Title: A Small Helical Binder Against an Acidic Helix Face

Our target today is a SiaC family regulatory phosphoprotein domain-containing protein from Cytophagales, and the chain shown may be just one domain of it. The binder is a minibinder of 63 residues.

Target sequence: MNSLYIDKETYTPFIHFNTTNNHFQISGESSSEDSNNFYNPVLTWLDNYLANDRRSIKFDIYISYYNTHSSQVVFQILDKMNSHAMKQHVSVDVNWHVGILDVDMKEDGEDFKEDFTALKFNILETQEA

Starting binder sequence: PVAERRARPLLDLAEHGLKNGDLAFTARVVELLESIFEEAGFPPSDPAVVQARSVRRRLEAAQ

A model of the two together, with the target as the first chain:
């Protein structure tokens, strides 16, 4: 299955789900008012990928900001990953990268970690600004 | 506080799951909501609790 690659735009993040090494990443800001149109192809791609692949996944998330709708899509992505880890008995490592001063994104990461117990969910603090 | 902040986005997700016929996803979200309400001590009359209960009834009817 071909990798998913989407360049960063002003209000939408960079996405690279690399099927060669099974390293997935989302990076940047996700604040588009039209987030359904942006994310629907991503969710469709992910459903197809998870139906046909059983390899371990490393998922790096560097979201500096997201609006409420984007956070709901991130929940859906993580739910799909969590269900995959449970059903297929594969390791899914999620690294949630958060700026050291970003209390809100850190709290969200901790919430997701508690929500999705089949993921190896790590909250990694960085000095990004 | 924190529980109130989480409730609305999760209720929206649960309604979305019902609309799309994704009953397994909807059940997981409703279970999470119920856990949040119990832990935070939401009264049964809270609009969020009433909506979550409505989602659960519709979920059960669809199964």
């Amino acid at each position: 299955m071909n990798s998913l690659y989407i360049d960063k735009e002003t209000y939408t993040p960079f996405i690279h789900f690399n099927t060669t090494n099974n390293h997935f990443q989302i990076s940047g800001e996700s604040s588009s008012e039209d987030s359904n149109n942006f994310y629907n192809p991503v969710l469709t791609w992910l459903d197809n990928y998870l139906a046909n692949d059983r390899r371990s996944i490393k998922f790096d998330i560097y979201i500096s900001y997201y609006n409420t709708h984007s956070s709901q899509v991130v929940f859906q992505i993580l739910d799909k990953m969590n269900s995959h880890a449970m059903k297929q008995h594969v390791s899914v490592d999620v690294n949630w990268h958060v700026g050291i001063l970003d209390v809100d994104m850190k709290e969200d990461g901790e919430d997701f970690k508690e929500d999705f117990t089949a993921l190896k969910f790590n909250i990694l603090e960085t000095q990004e600004a | 506080p924190v529980a109130e902040r989480r409730a609305r986005p999760l209720l929206d997700l649960a309604e979305h799951g019902l609309k799309n016929g994704d009953l397994a996803f909807t059940a997981r979200v409703v279970e999470l909501l119920e856990s949040i309400f119990e832990e935070a001590g939401f009264p049964p009359s809270d609009p969020a609790v009433v909506q979550a209960r409505s989602v659960r009834r519709r979920l059960e009817a669809a199964q």

The site lies mainly on two helical stretches of the target. One runs from about Thr68 to Asp79 and offers polar residues around Phe75. The other, from Glu107 to Asp115, is crowded with acidic side chains, and Phe116 sits just beyond it. The starting binder meets this surface with its first two helices. On helix 1, Arg5 and Arg6 face the acids, while Pro9, Leu10 and Leu13 lie nearer Thr68, Gln72 and Phe75. On helix 2, Phe25, Val29 and Leu32 gather around Phe75, and Arg28 pairs with Asp79.

Everything said here about structure and binding comes out of a prediction model; none of it has been measured at the bench. Each mutant is compared with the parent, meaning the best design so far.

1. The first mutant combines Val2His and Phe25His. In the parent, Val2, early in helix 1, only grazes the target's Glu107. Phe25, on helix 2, lies against the target's Phe75, Gln76 and Asp79. The pair is predicted to diminish binding by a wide margin, so the parent stays. The model no longer places the binder with confidence, leaving no new contacts to read. A likely factor is that histidine is smaller and more polar than phenylalanine, though the two replacements can't be separated.

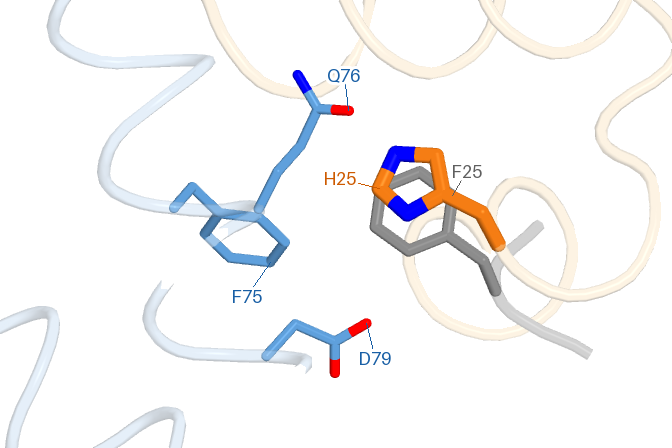
Phe25His, with the target's Phe75, Gln76 and Asp79; the old side chain is gray, the new one orange and the target's residues blue. Throughout, dashed lines are the polar contacts of just the one model drawn; the text follows the consensus of the predictions, so the two can differ.

2. Next come three replacements together: Pro9Arg, Phe42Tyr and Val55Ile. Pro9, on helix 1, touches the target's Thr68 and Gln72, and its backbone hydrogen-bonds to Gln72. Phe42, in a loop, and Val55, on helix 3, have no steady target contact. This mutant is predicted to boost binding greatly, and all three replacements carry forward into a new parent. Arg9 now forms a salt bridge with the target's Asp111, as suits a positive side chain beside acids. The whole pose shifts too: Arg5 trades its salt bridge with Glu107 for one with Glu110, Arg6 loses its bridge to Asp111, and Leu13 leaves Phe75. The gain belongs to the trio, not provably to Arg9.

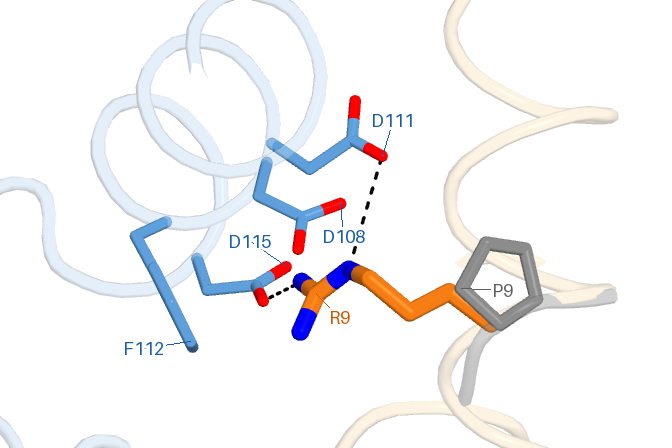
Pro9Arg, with the old binder laid onto the new pose, near the target's Asp108, Asp111, Phe112 and Asp115.

3. On helix 2, this mutant carries Phe25Tyr and Arg28His. Phe25 now rests on the target's Gln72, Phe75 and Gln76, and Arg28 makes a salt bridge with the target's Asp79. Binding is predicted to diminish severely, and the parent is kept. No trustworthy placement remains. Histidine is mostly uncharged at neutral pH, so a weakened pairing with Asp79 may contribute; the added hydroxyl of Tyr25 may matter as well.

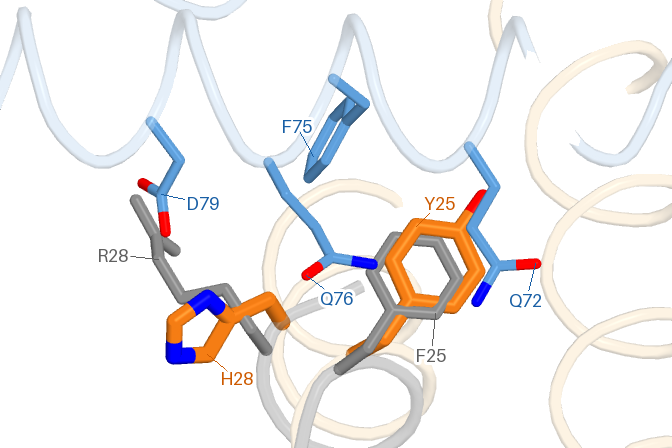
Phe25Tyr and Arg28His, with the target's Gln72, Phe75, Gln76 and Asp79.

4. Here we have Arg5Trp, Phe25Met and Arg28Tyr. Arg5, on helix 1, bridges to the target's Glu110 and Asp111 and also lies against Glu107. Phe25 and Arg28 have the contacts just described. The model predicts that the trio diminishes binding, again by a lot, and the parent stands. The pose is lost. Two positive charges facing acidic residues disappear at once, which probably hurts, but the share due to each replacement is unknown.

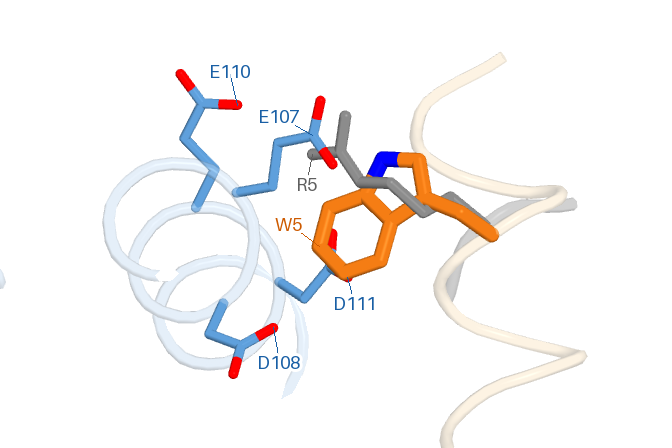
Arg5Trp, laid onto the earlier design's pose, with the target's Glu107, Asp108, Glu110 and Asp111.

5. This mutant brings Arg6Asp, Leu13Val and Arg28Asp. Arg6, on helix 1, lies along the target's Asp111 and Glu114, its side chain hydrogen-bonds to the backbone of Glu114, and it bridges to Asp115. Leu13 touches the target's Gln72, and Arg28 pairs with Asp79. The combination is predicted to diminish binding drastically; nothing is carried forward. Again the binder has no reliable placement. The plainest inference is repulsion, since two aspartates now stand where arginines faced acids.

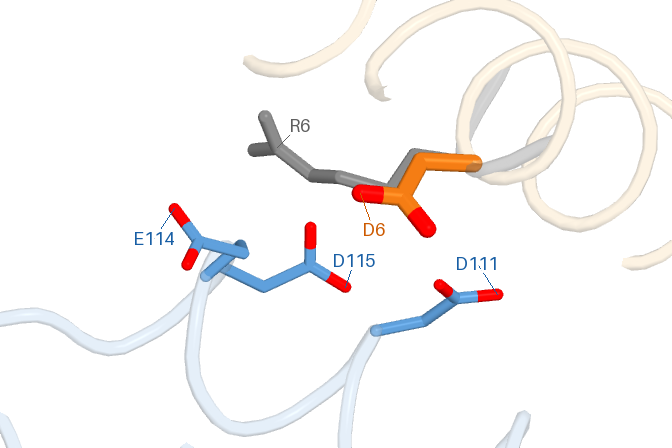
Arg6Asp, laid onto the earlier design's pose, with the target's Asp111, Glu114 and Asp115.

6. Now helix 1 takes Arg9Lys and Leu13Phe. Arg9 pairs with the target's Asp111, and Leu13 sits on Gln72. Would keeping the charge, and enlarging the greasy side chain, be tolerated? The prediction is a large drop in binding, and the parent remains. Yet Lys9 bridges to both Asp108 and Asp111, and Phe13 reaches Gln72 and Phe75. Elsewhere, Arg5 loses its bridge to Glu110 and its packing against Asp111, and His16 leaves Thr68. Those losses may matter, but the contacts don't fully explain so large a fall.

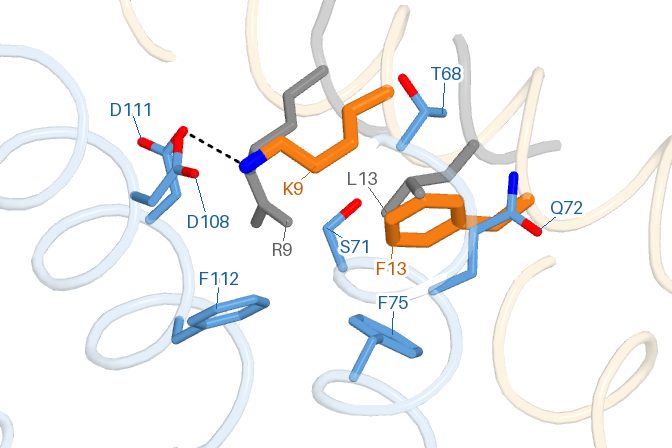
Arg9Lys and Leu13Phe, with the target's Thr68, Ser71, Gln72, Phe75, Asp108, Asp111 and Phe112.

7. Two asparagines enter helix 1: Arg9Asn and His16Asn. Arg9 holds its salt bridge with the target's Asp111. His16 touches the target's Thr68, His69 and Gln72, with hydrogen bonds to the latter two. Together the replacements are predicted to diminish binding heavily, so the parent is unchanged. The model finds no dependable pose. Asn9 is neutral and cannot restore the salt bridge, a probable part of the cost; the effect of Asn16 can't be isolated.

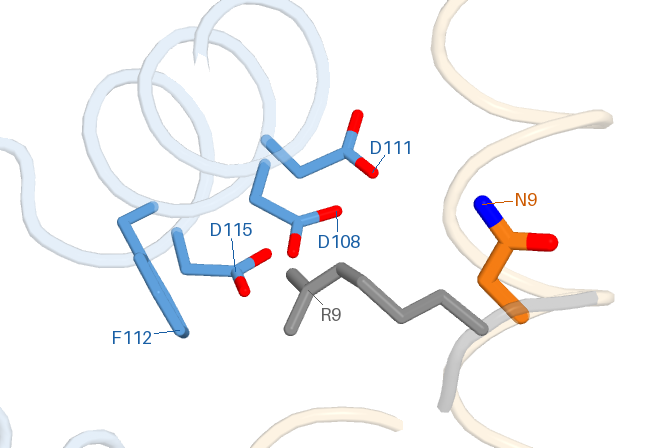
Arg9Asn, with the target's Asp108, Asp111, Phe112 and Asp115.

8. Leu13Asn on helix 1 is paired with Phe25Tyr on helix 2. Leu13 contacts the target's Gln72; Phe25 covers Gln72, Phe75 and Gln76. Predicted binding falls far below the parent's, which is retained. This time a pose survives. Asn13 moves to Phe75, and Tyr25 meets Phe75, Gln76 and Asp79, while Arg9 gains contact with Asp108. Arg5 loses its bridge to Glu110, and His16 loses Thr68 and its hydrogen bond to His69. A polar asparagine is probably a poor partner for Phe75, though the replacements came together.

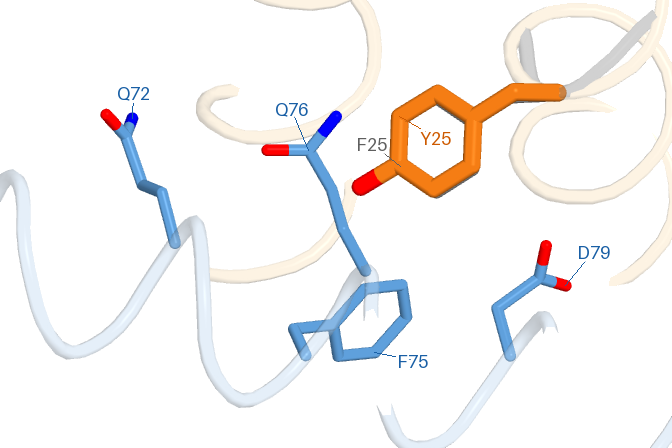
Phe25Tyr, with the old binder laid onto the new pose, near the target's Gln72, Phe75, Gln76 and Asp79.

9. This mutant joins Asp22Asn and Phe25Val. Asp22, in the loop before helix 2, hydrogen-bonds to the target's Gln72, and Phe25 lies on Gln72, Phe75 and Gln76. The model expects much weaker binding, and neither replacement is kept. Asn22 now touches Gln72 and hydrogen-bonds to Gln76, while Val25 still meets the same three residues as Phe25. A smaller side chain probably covers them less fully, something a list of contacts would not reveal.

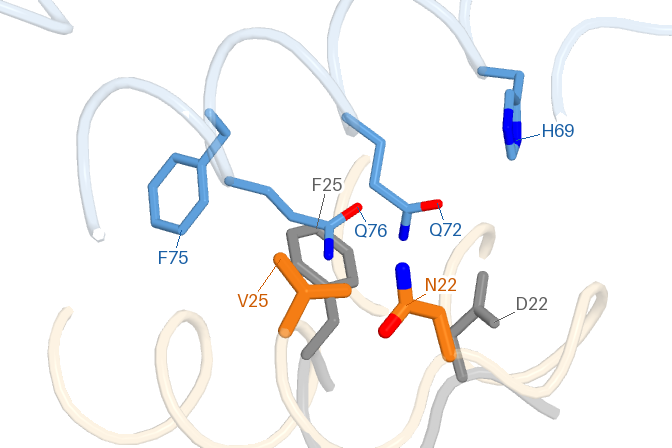
Phe25Val and Asp22Asn, with the target's His69, Gln72, Phe75 and Gln76.

10. Back on helix 2, we see Phe25Ile with Arg28Tyr. The parent's Phe25 sits over the target's Gln72, Phe75 and Gln76, and its Arg28 bridges to Asp79. The pair is predicted to diminish binding strongly; the parent holds its place. No confident placement comes back. Tyrosine brings an aromatic ring but no positive charge for Asp79, and isoleucine lacks a ring at position 25. Either could contribute.

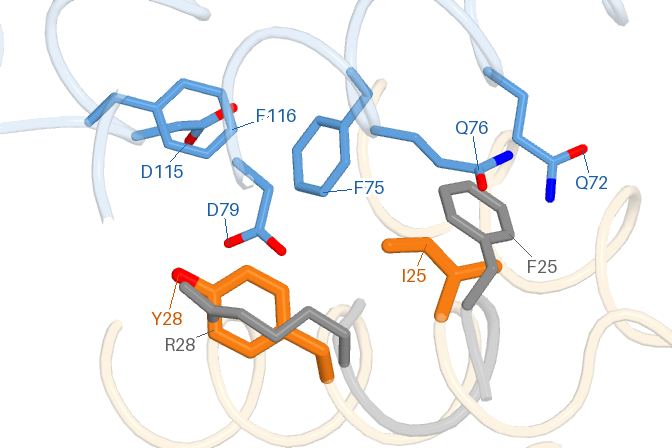
Phe25Ile and Arg28Tyr, with the target's Gln72, Phe75, Gln76, Asp79, Asp115 and Phe116.

11. Arg9Leu and Asp22Val swap two charged residues for greasy ones. Arg9 pairs with the target's Asp111, and Asp22 hydrogen-bonds to Gln72. Binding is predicted to diminish by a large amount, and the parent stays. Leu9 has no steady contact with the target, and Val22 has only a marginal one with Gln76. The likely reason is simple: neither new side chain can replace the polar interaction that was there.

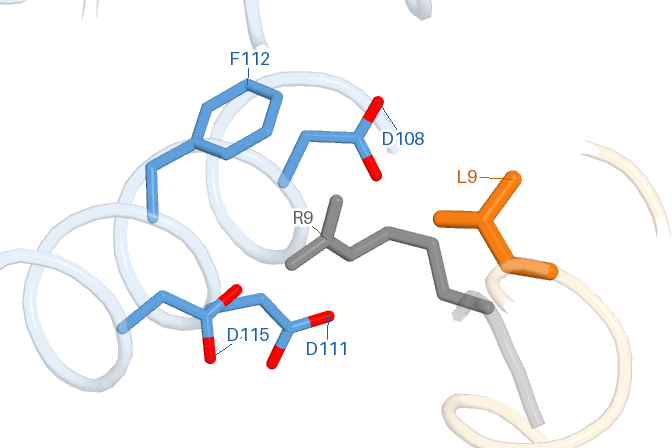
Arg9Leu, with the target's Asp108, Asp111, Phe112 and Asp115.

12. The next mutant has Leu10Met and Phe25Trp. Leu10, on helix 1, contacts the target's Phe75, and Phe25 rests on Gln72, Phe75 and Gln76. The prediction is again a steep loss of binding, and the parent is kept. Met10 keeps Phe75 and adds Asp115; Trp25 keeps Phe75 and Gln76 but exchanges Gln72 for Asp79. Leu13 regains Phe75, and Arg5 bridges to Glu107 instead of Glu110. Meanwhile Arg9 loses its packing on Asp111, and His16 loses Thr68. Tryptophan's larger size may disturb the fit, but these mixed contacts don't settle it.

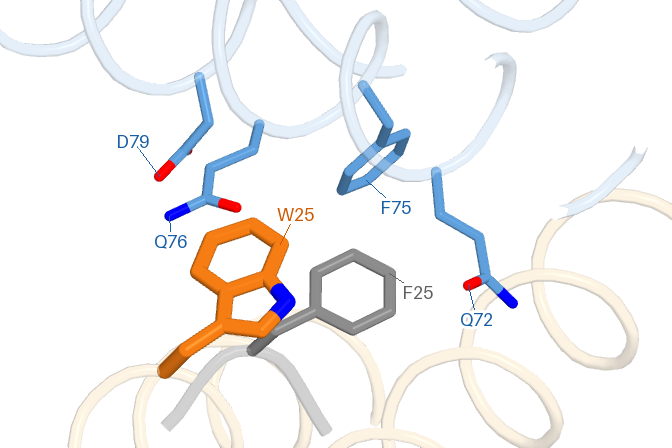
Phe25Trp, with the target's Gln72, Phe75, Gln76 and Asp79.

13. Three positions change here: Arg5Met, Arg28Leu and Leu32Lys. Arg5 bridges to the target's Glu110 and Asp111, Arg28 bridges to Asp79, and Leu32, on helix 2, lies against Phe75 and Asp115. Jointly, they are predicted to diminish binding far below the parent, which carries on. Met5 is left with a faint touch on Glu107, and Leu28 with faint touches on Phe75 and Asp79. Lys32 contacts Phe75, Asp115 and Phe116, and its side chain hydrogen-bonds to the backbone of Asp115. Leu10 loses Phe75. The loss of two salt-bridging arginines is the likeliest burden, and Lys32 doesn't make up for it.

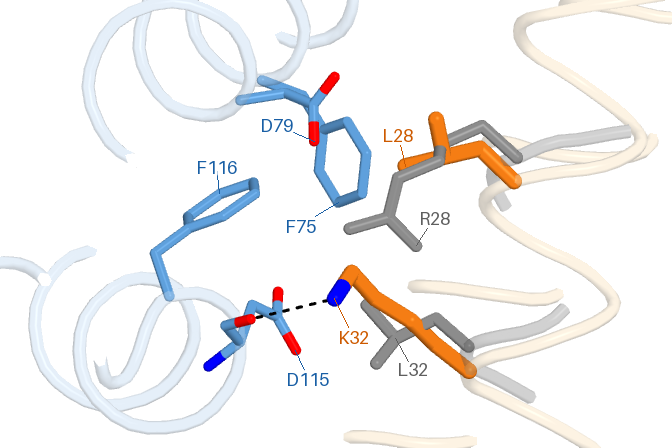
Leu32Lys and Arg28Leu, with the target's Phe75, Asp79, Asp115 and Phe116.

14. Now consider Asp12Glu on helix 1 and Glu31Arg on helix 2. Neither Asp12 nor Glu31 has a steady contact with the target. The pair is predicted to boost binding, clearly though less dramatically than the earlier gain, and both replacements join the parent. Glu12 and Arg31 don't settle on the target either, so the contacts offer no explanation. An effect within the binder is possible, but nothing here shows it.

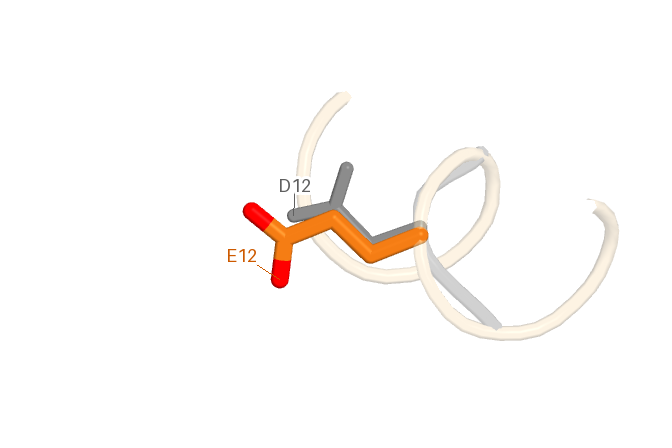
Asp12Glu, with no target residue close enough to be drawn.

15. On this parent, the replacements are His16Met and Arg28Trp. His16 touches the target's Thr68, His69 and Gln72 and hydrogen-bonds to His69. Arg28 lies on Phe75 and Asp79 and bridges to the latter. The mutant is predicted to diminish binding profoundly, so the parent remains. Its pose is not credible enough to interpret. Both new side chains are uncharged, and Trp28 in particular can't form the salt bridge with Asp79.

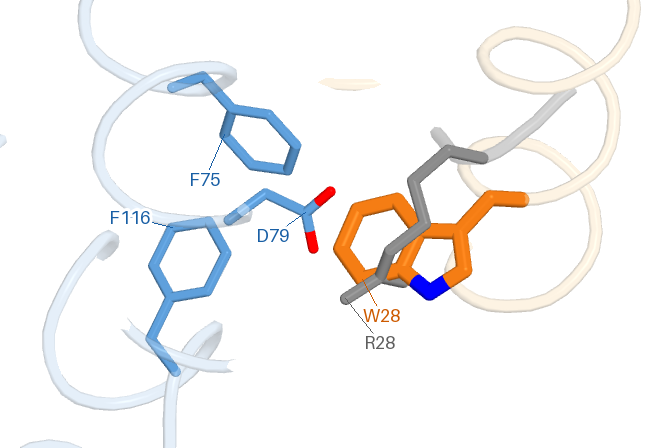
Arg28Trp, with the target's Phe75, Asp79 and Phe116.

16. Arg5Val, Asp22Tyr and Phe25Trp arrive together. Arg5 bridges to the target's Glu110 and Asp111, Asp22 hydrogen-bonds to Gln72, and Phe25 covers Gln72, Phe75 and Gln76. Predicted binding drops by a large margin, and none of the three is retained. The model offers no firm placement. Valine cannot supply the positive charge that arginine holds toward the acids, a probable contributor among three.

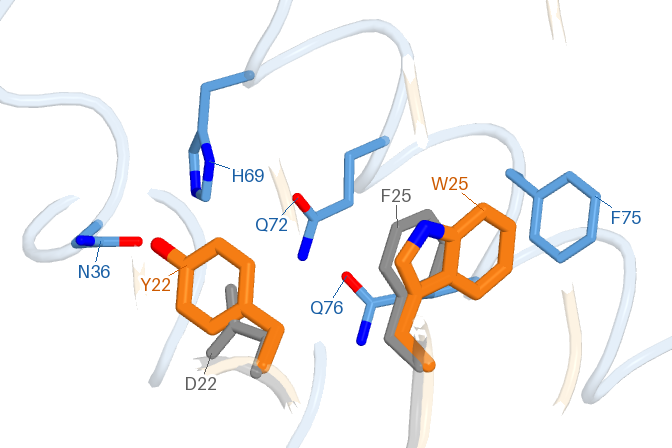
Phe25Trp and Asp22Tyr, laid onto the earlier design's pose, with the target's Asn36, His69, Gln72, Phe75 and Gln76.

17. This mutant holds Leu13Val, His16Leu and Phe25Ser. Leu13 contacts the target's Ser71 and Gln72; His16 meets Thr68, His69 and Gln72, with its hydrogen bond to His69; Phe25 covers Gln72, Phe75 and Gln76. The trio is predicted to diminish binding very strongly, leaving the parent in place. No confident pose remains. Serine is small and polar, so it probably gives up most of phenylalanine's greasy cover, but the other two may share the blame.

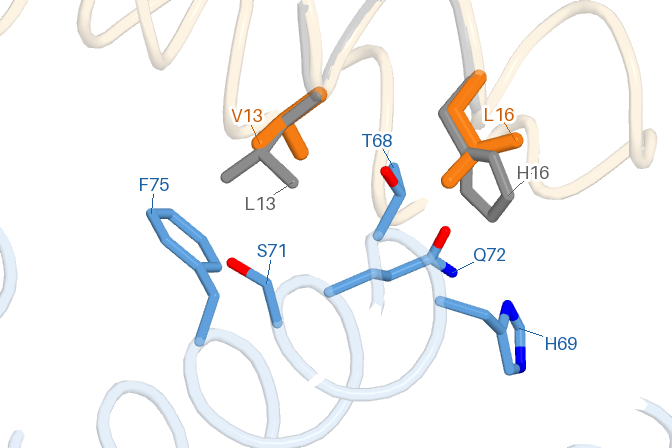
His16Leu and Leu13Val, laid onto the earlier design's pose, with the target's Thr68, His69, Ser71, Gln72 and Phe75.

18. Helix 1 takes Arg9Thr, Leu11Asn and His16Phe. Arg9 lies on the target's Asp108, Asp111 and Phe112 and bridges to Asp108. Leu11 has no steady target contact, and His16 has the same contacts as before. The model predicts a large loss of binding, and the parent is unchanged. The placement is not reliable. Threonine is short and neutral, so the bridge to Asp108 is likely missed; what Asn11 and Phe16 add to the damage is unclear.

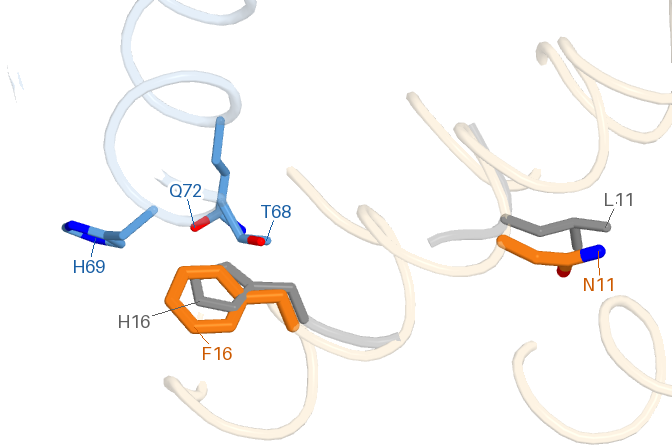
His16Phe and Leu11Asn, with the target's Thr68, His69 and Gln72.

The overall best is therefore mutant 14, which carries Pro9Arg, Asp12Glu, Glu31Arg, Phe42Tyr and Val55Ile. Its binding is predicted to be far stronger than the starting design's, and its interface is modelled with confidence.

Final binder sequence: PVAERRARRLLELAEHGLKNGDLAFTARVVRLLESIFEEAGYPPSDPAVVQARSIRRRLEAAQ

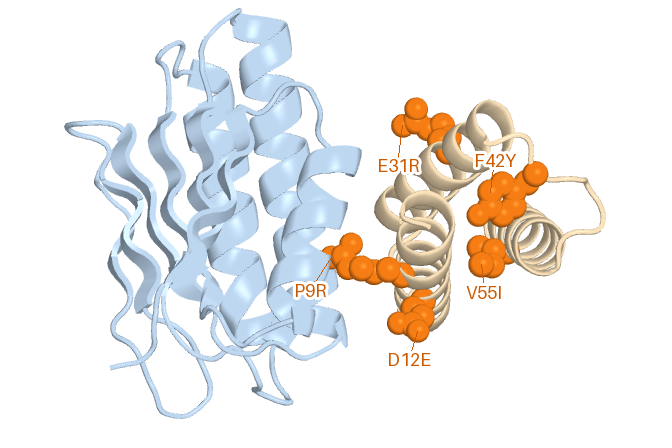
The whole final complex, with the target in pale blue, the binder in pale orange and the side chains that differ from the start as orange spheres.

So what does this target want from a binder? For the acidic helix, the predictions favor arginines at binder positions 5, 6 and 9. Every neutral replacement at 5 or 9 came in a losing mutant, as did the charge reversal at 6. Lysine at 9 lost as well, alongside Leu13Phe, so charge alone may not be enough. Arginine at 28 serves Asp79 in the same way, and no neutral or acidic substitute held up.

Around the target's Phe75, the predictions favor phenylalanine at 25. Smaller, more polar and larger side chains all appeared in losing mutants, though always with company. Leucines at 10, 13 and 32 and valine at 29 complete the greasy patch; 10 and 32 were each tested only once, in combination, and 29 never. His16 and Asp22 add polar contacts near Gln72, and their replacements also lost, without being isolated.

What to avoid, then, is giving up positive charge opposite the acids, or disturbing the fit around Phe75. Keep some humility too: the second gain came from positions that don't touch the target, and a mutant can keep many contacts and still be predicted to bind far less well.